Designing a nanobody against LuxU

The target was the Vibrio phosphorelay protein LuxU: MAESYLELTKLEQLKVQVGEAMFPTLLGLFKQELNEYREQLVGGDAEQIGRICHAIKGSAPSFGAKPLTQLATEMDLLFKSGRKEELQQQVPQLLEMLSNTEQGVNKLL

The starting nanobody, numbered sequentially along its chain: DVQLQESGGGLVQAGGSLRLSCAASGSISDFYYLGWWRQAPGKEREFVARILITGFKHLADSVKGRFTISIDSAENTLALQMNRLKPEDTAVYYCFAVSEKFYWGQGTQVTVSS

This is the structural model for those sequences.
């Protein structure tokens, strides 16, 4: 079963806003951002995980990364509620979602 | 609606330095993604540098070692320190920020004379 990790309507809106010339570079920068988050999550404590989830909530919607945004929103809530064990338990799923979103970006580059 | 305003552009001799600043009408800490792009005459806009709210920085290869991007919390500004400037750095420099939307500044001219 193939599900979209990137909402094409949002990506088209982004392309219109920034122009076709800049759009591929912005996607490449988003890809680098996703890869860095994966690297920072390895061995990260609850504070670092929370900061990453907060950052994803801010940036990912503009790129149409809806499943990633939803997971990061849920995890940010766990962090803000002090539920550190539950937050840590979600890190493998976040790592997988980051990887899948990055693969989706690669197909558009 | 957020507005971005660049300052610090101007004319400088090769080898010199400039510091660009970008002020936002709201708190700069509300942005998750802040950066600089530039456009030289007759060329496409190109990426210069960006900083994430997590503190991670990315700089274009052409400016690594010469430019530094930072957030000045006390001044509520995004800054670009440009050292060892070259004539090929001549461009209009645009501030770029992301929160719920993408925001662009109007640009500031940097001219590097040989």
């Amino acid at each position: 079963m193939a599900e979209s990790y990137l909402e094409l309507t949002k990506l088209e809106q982004l392309k219109v806003q920034v122009g076709e010339a800049m759009f591929p570079t912005l996607l490449g920068l988003f890809k680098q951002e996703l890869n860095e988050y994966r690297e920072q999550l390895v061995g990260g404590d609850a504070e670092q995980i929370g900061r990453i989830c907060h950052a994803i909530k801010g940036s990912a919607p503009s790129f149409g990364a809806k499943p990633l945004t939803q997971l990061a929103t849920e995890m940010d809530l766990l962090f803000k509620s002090g539920r550190k064990e539950e937050l840590q338990q979600q890190v493998p799923q976040l790592l997988e979602m980051l990887s899948n979103t990055e693969q989706g970006v690669n197909k558009l580059l | 609606d957020v507005q971005l305003q660049e300052s610090g552009g101007g004319l400088v001799q090769a080898g010199g330095s400039l510091r660009l600043s970008c002020a936002a009408s709201g708190s700069i800490s509300d942005f998750y993604y802040l950066g600089w792009w530039r456009q030289a005459p007759g060329k496409e806009r190109e990426f210069v540098a960006r900083i994430l709210i997590t503190g991670f920085k990315h700089l274009a290869d052409s400016v690594k070692g010469r430019f530094t991007i930072s957030i000045d919390s006390a001044e509520n500004t995004l800054a670009l320190q440009m050292n060892r400037l070259k004539p090929e750095d001549t461009a209009v420099y645009y501030c770029f920020a992301v929160s719920e939307k993408f925001y662009w500044g109007q640009g500031t001219q940097v001219t590097v004379s040989s």

All structures and effects on binding described here came from computer prediction, not from laboratory experiments.

The first design made the change F102L in CDR3, where phenylalanine lay against the target's L14, Q17, L26 and F63 and its backbone hydrogen-bonded to Q17. The predicted complex was looser than with the starting nanobody, which remained the running best. Leucine reached only target V18, so the smaller side chain probably left this largely hydrophobic patch underfilled.

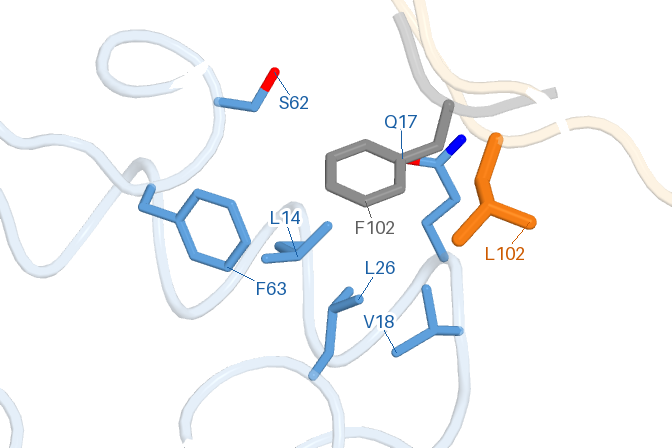
F102L is shown near target L14, Q17, V18, L26 and F63, with the old side chain gray, the new one orange and target residues blue. In every panel, a dashed line is a polar contact in that particular model; the discussion ignores those that don't recur across predictions.

Next came Y32N + F56L. In CDR1, Y32 rested on target H54, A55 and G58, and in CDR2, F56 touched target E36. Modelled in complex, the variant was seemingly no different as a binder and was not adopted. Asparagine hydrogen-bonded to the backbone of A55 and touched G58 and S59, while leucine still met E36. The new polar contact may have offset the lost aromatic surface.

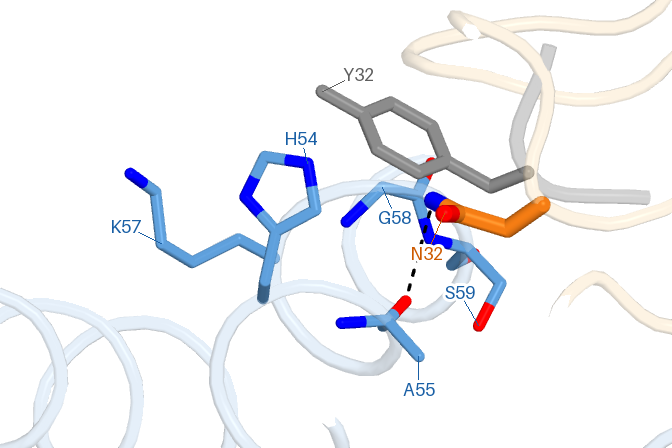
Y32N is shown with target H54, A55, G58 and S59.

Y32H + H58M replaced the same tyrosine and a CDR2 histidine that leaned on the target's Q32. With these changes, the modelled complex seemed just as tightly bound, and the running best stood. The new histidine kept target H54 and G58, and methionine touched target L29 as well as Q32. Both plausibly covered much the same surface as before.

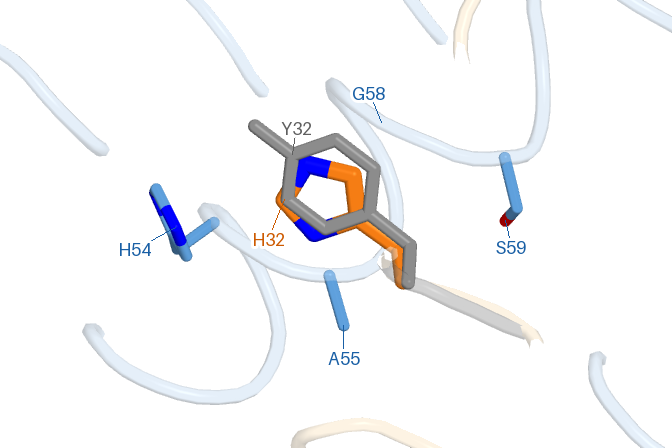
Y32H is shown beside target H54, A55, G58 and S59.

Y32R + T54K exchanged that tyrosine along with CDR2's T54, which only grazed target Y37, Q40, R51 and A55. By the model's reckoning, this was a weaker binder than the running best, and it was dropped. No reliable pose emerged. Long, positive side chains near target R51 and H54 might have been unfavorable, but neither change could be blamed individually.

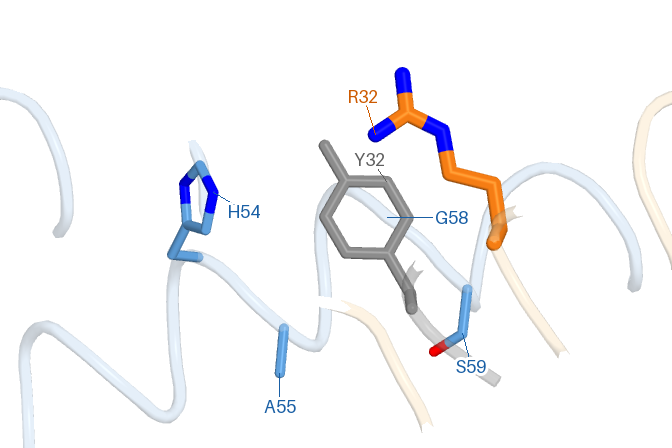
Y32R is shown with target H54, A55, G58 and S59.

V98W changed a CDR3 valine that hardly reached target S62. Once it was introduced, the nanobody became a far tighter binder in the prediction, and this design became the running best. Tryptophan lay across target G58, S59 and S62, whose small size probably left room for a broad ring. Elsewhere, binder R50 gained contact with target L29 and a salt bridge to E33, and binder H58 reached E36, although F102 lost its L14 contact and its bond to Q17. The benefit may thus have included a reseating of the whole interface.

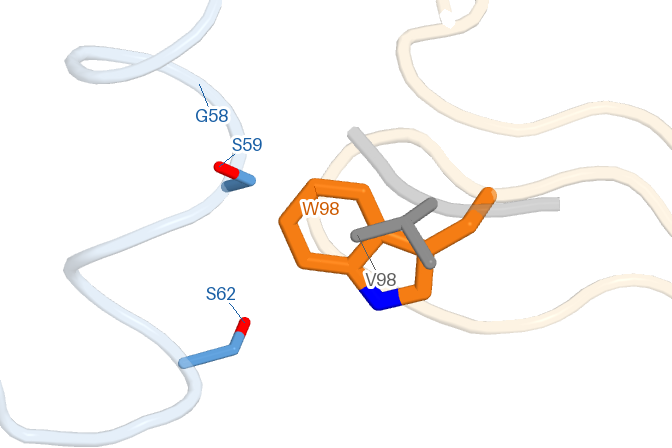
V98W is shown with target G58, S59 and S62.

F56T + H58F was built on that design, in which F56 touched target E36, Y37 and Q40, while H58 touched target L29, Q32, E33 and E36 and hydrogen-bonded to E36. The predicted complex was looser than with the running best, so the pair was discarded. Threonine kept E36 and bonded to Q40, but phenylalanine retained only L29 and Q32, and binder Y33 lost its bond to target E33. Weaker engagement of the glutamates was a plausible cause.

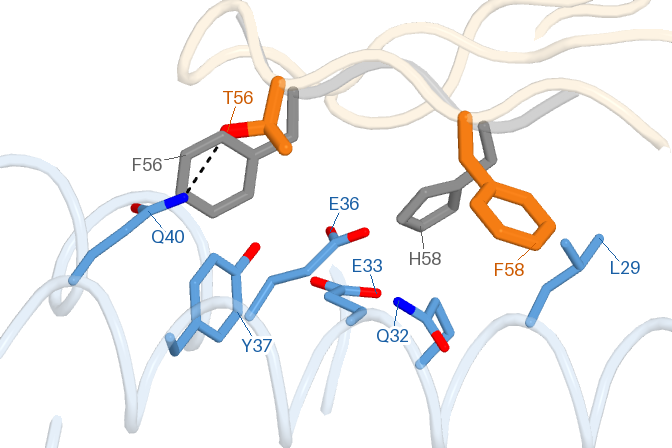
H58F and F56T are shown with target L29, Q32, E33, E36, Y37 and Q40.

F56L was then tested alone, replacing the ring that met target E36, Y37 and Q40. The modelled variant was seemingly a weaker binder and was set aside. Leucine held only E36, and the salt bridge from binder R50 to target E33 disappeared. It apparently gave up reach without offering polar bonds in return. Its earlier, neutral showing had come alongside Y32N and before V98W, when F56 itself touched only E36.

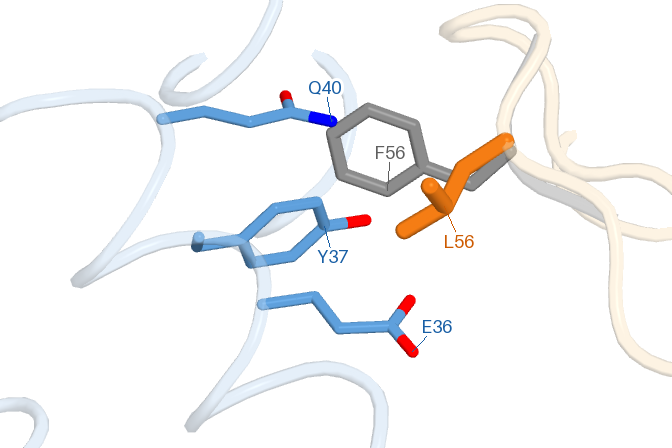
F56L is shown beside target E36, Y37 and Q40.

H58F + F102L changed the histidine bonded to target E36 and the phenylalanine that now rested on target V18 and L26. The predicted complex seemed far more loosely bound, leaving the running best in place. F58 again missed both glutamates, L102 touched Q17 and V18 but not L26, and binder R50 lost its hold on target L29. Phenylalanine cannot replace histidine's hydrogen bond, which probably mattered, though either change could have contributed.

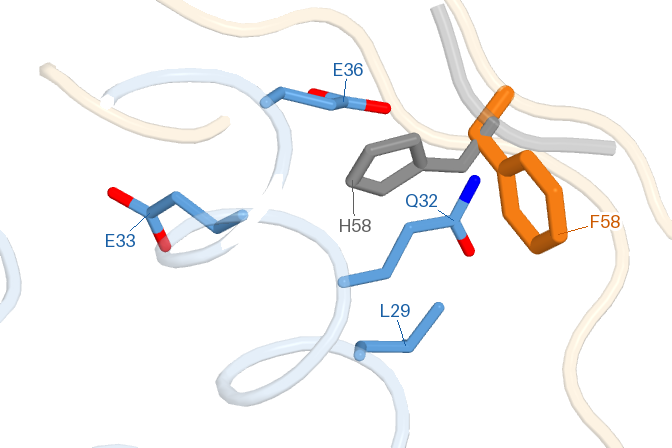
H58F is shown with target L29, Q32, E33 and E36.

In Y32N + H58Y, the tyrosine being replaced sat on target H54 and G58, and the histidine spanned target L29, Q32, E33 and E36. The model rated this a far weaker binder than the running best, and it went no further. Asparagine bonded to target S62, while Y58 touched and bonded to target Q32 alone. Binder R50 again came away from L29. This recurring loss suggested that larger rings at binder position 58 disturbed the neighboring contacts, although none was tested alone.

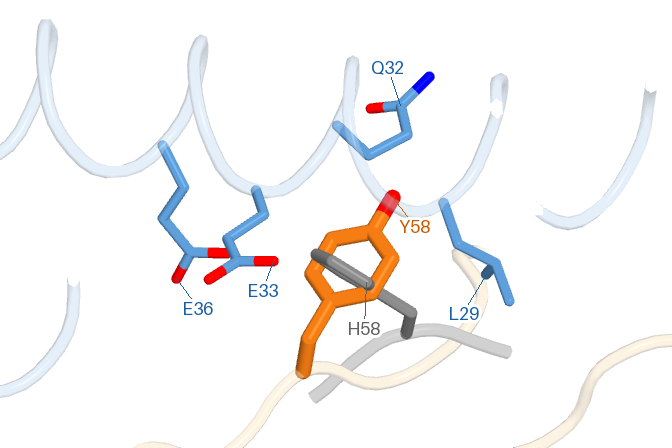
H58Y is shown with target L29, Q32, E33 and E36.

L52G removed a CDR2 side chain that lay against target E33. With it, the nanobody became a weaker binder in the model, and the change was not kept. Glycine made no lasting contact, and although binder F56 now reached E33, the R50 salt bridge was lost. Leucine may have helped position that charged pair, and glycine may also have loosened the loop.

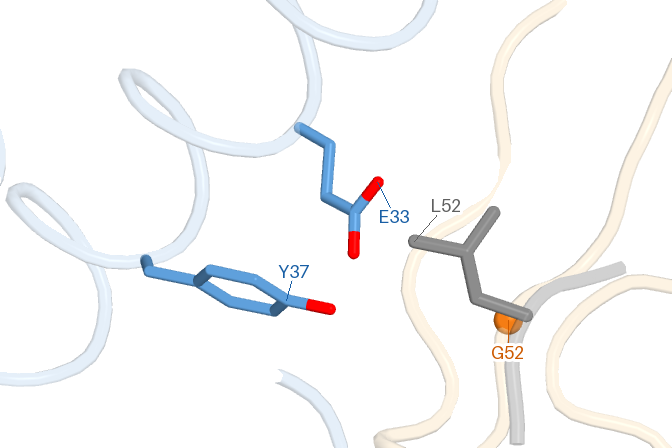
L52G is shown near target E33 and Y37.

Y32N + T54K replaced the tyrosine on target H54 and G58 and the threonine that skimmed target Y37, R51 and A55. The complex was predicted to be far looser than with the running best, which stayed. The model found no dependable pose, as in the earlier design containing T54K. That made lysine the common suspect, perhaps through crowding or repulsion by target R51, but the evidence was indirect.

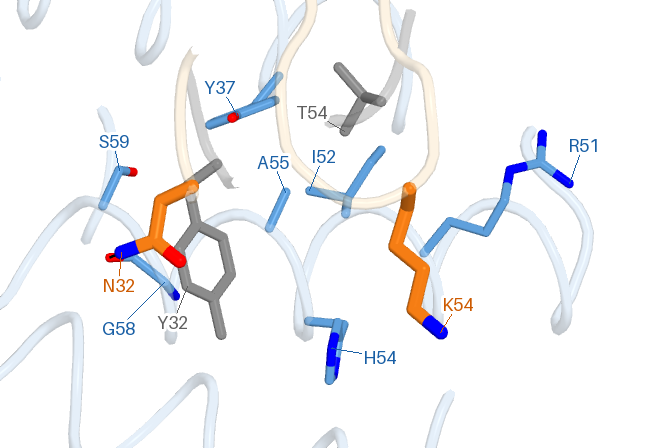
Y32N and T54K are shown with target Y37, R51, H54, A55 and G58.

F56N put a small amide in place of the ring touching target E36, Y37 and Q40. In the modelled complex it was seemingly no different as a binder, and phenylalanine was retained. Asparagine hydrogen-bonded to E36 and Q40, and binder R50 gained a salt bridge to E36. These polar interactions probably made up for the lost packing in a way that leucine could not.

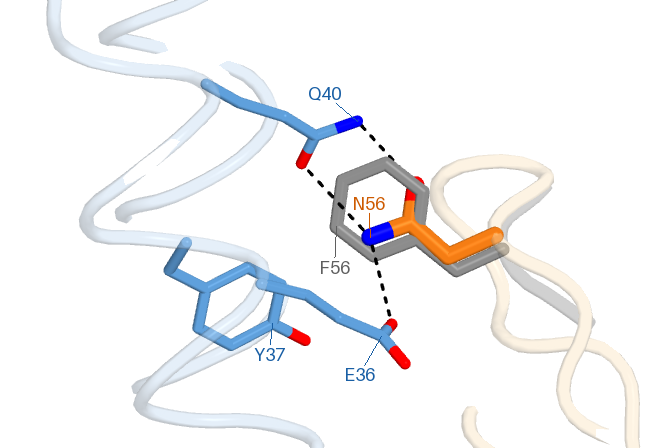
F56N is shown beside target E36, Y37 and Q40.

Y32Q + F102L changed the tyrosine on target H54 and G58 and the phenylalanine on target V18 and L26. The predicted complex seemed more tightly bound, and both changes passed into the new running best. Glutamine hydrogen-bonded to the backbone of target A55 and lay on G58 and S59. Leucine only brushed target Q17, V18 and M22, but binder W98 now reached L14 and V18. The smaller residue may have made room for tryptophan, which was absent when F102L was tried alone. Yet F102L had also fared badly with H58F when tryptophan was present, and Y32Q was never isolated, so the credit belonged to the pair.

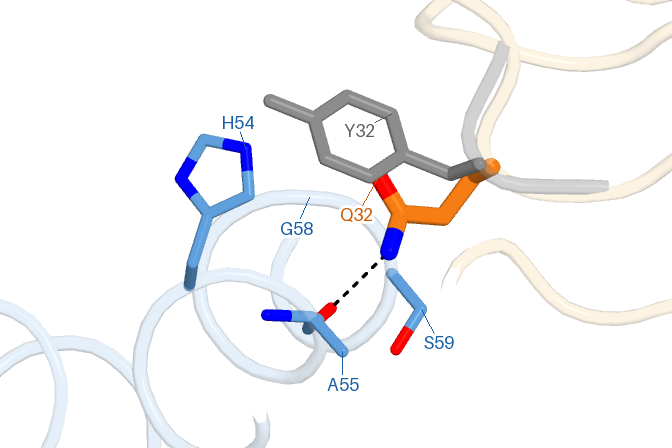
Y32Q is shown with target H54, A55, G58 and S59.

L52M + T54S altered the leucine on target E33 and the threonine at the fringe of target Y37, R51 and A55. By the model's reckoning, the variant was a far weaker binder than the running best, and it was rejected. Methionine still touched E33, serine remained peripheral, and binder E44 lost target A21. These modest differences did not explain so large a drop.

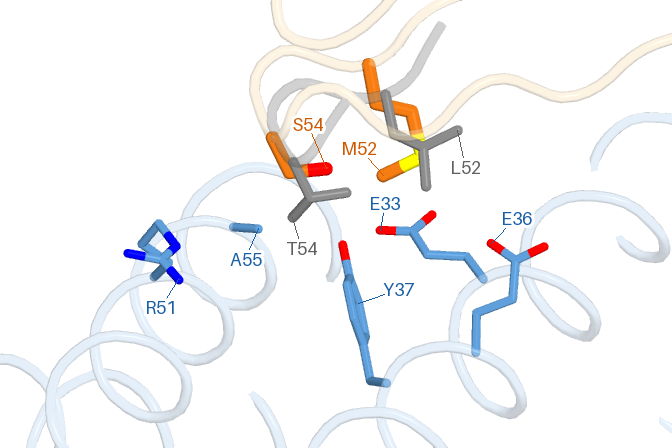
L52M and T54S are shown with target E33, E36, Y37, R51 and A55.

R50Y replaced the CDR2 arginine that lay on target L29, hydrogen-bonded to its backbone and formed the salt bridge with E33. Once it was introduced, the nanobody became a far weaker predicted binder, so arginine stayed. No trustworthy pose was obtained. Tyrosine lacks arginine's charge and flexible reach, and probably could not serve L29 and E33 together.

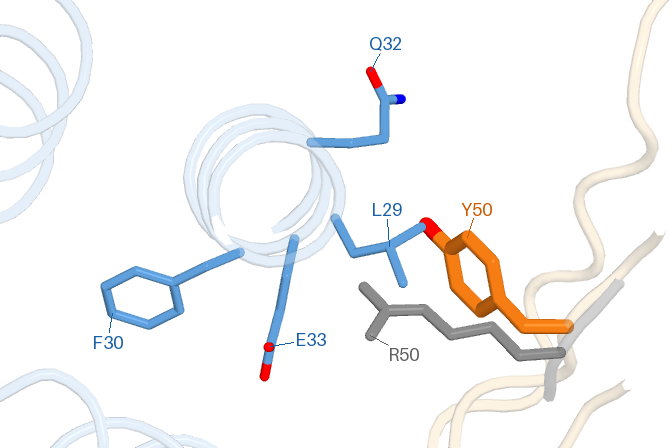
R50Y is shown near target L29, F30, Q32 and E33.

L52F put an aromatic ring in place of the leucine against target E33. The modelled complex was far looser than with the running best, and the change was declined. Phenylalanine still touched E33, but binder Q32 lost its bond to target A55 and its contact with S59, and binder Y33 lost its bond to E33. The extra bulk seemingly displaced CDR1.

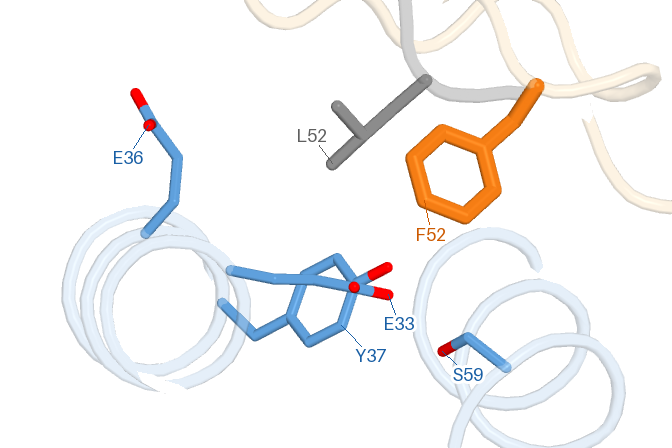
L52F is shown with target E33, E36, Y37 and S59.

The best design overall carried Y32Q + V98W + F102L and was predicted, with a confidently modelled interface, to bind far better than the start.

Its sequence was: DVQLQESGGGLVQAGGSLRLSCAASGSISDFQYLGWWRQAPGKEREFVARILITGFKHLADSVKGRFTISIDSAENTLALQMNRLKPEDTAVYYCFAWSEKLYWGQGTQVTVSS

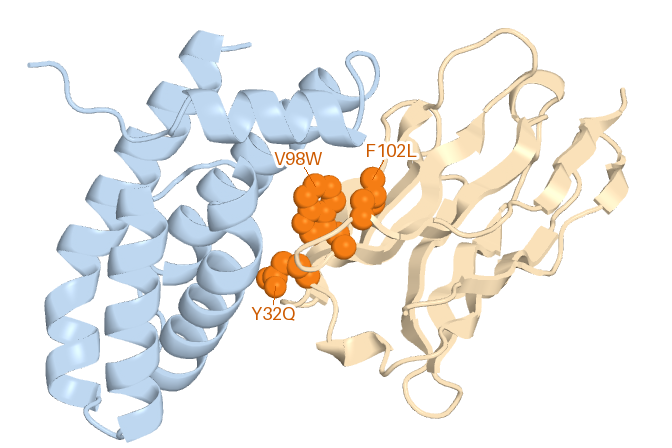
The whole final complex is shown with the target pale blue, the binder pale orange and the side chains that differ from the start as orange spheres.

The predictions favored a large aromatic at binder position 98, where tryptophan gave the clearest gain and finally lay against target L14, V18 and S62. With it, they favored glutamine at 32, bonded to the target's A55 backbone, paired with leucine at 102. Framework residues W37, F47 and W104 covered the target's M22, T25 and L29 with aromatic surface, though they were never varied.

Around the target's acidic E33 and E36, the predictions favored a positive charge and hydrogen-bond donors: arginine at binder position 50, histidine at 58 and the unvaried tyrosine at 33. Position 52 was best served by leucine, and 56 accepted either phenylalanine or a hydrogen-bonding asparagine. They argued against tyrosine at 50, shrinking or enlarging 52, leucine at 56 once W98 was present, and F102L alone in the starting nanobody. On the evidence of paired changes only, they also discouraged lysine at 54, phenylalanine or tyrosine at 58, and the combination of methionine at 52 with serine at 54.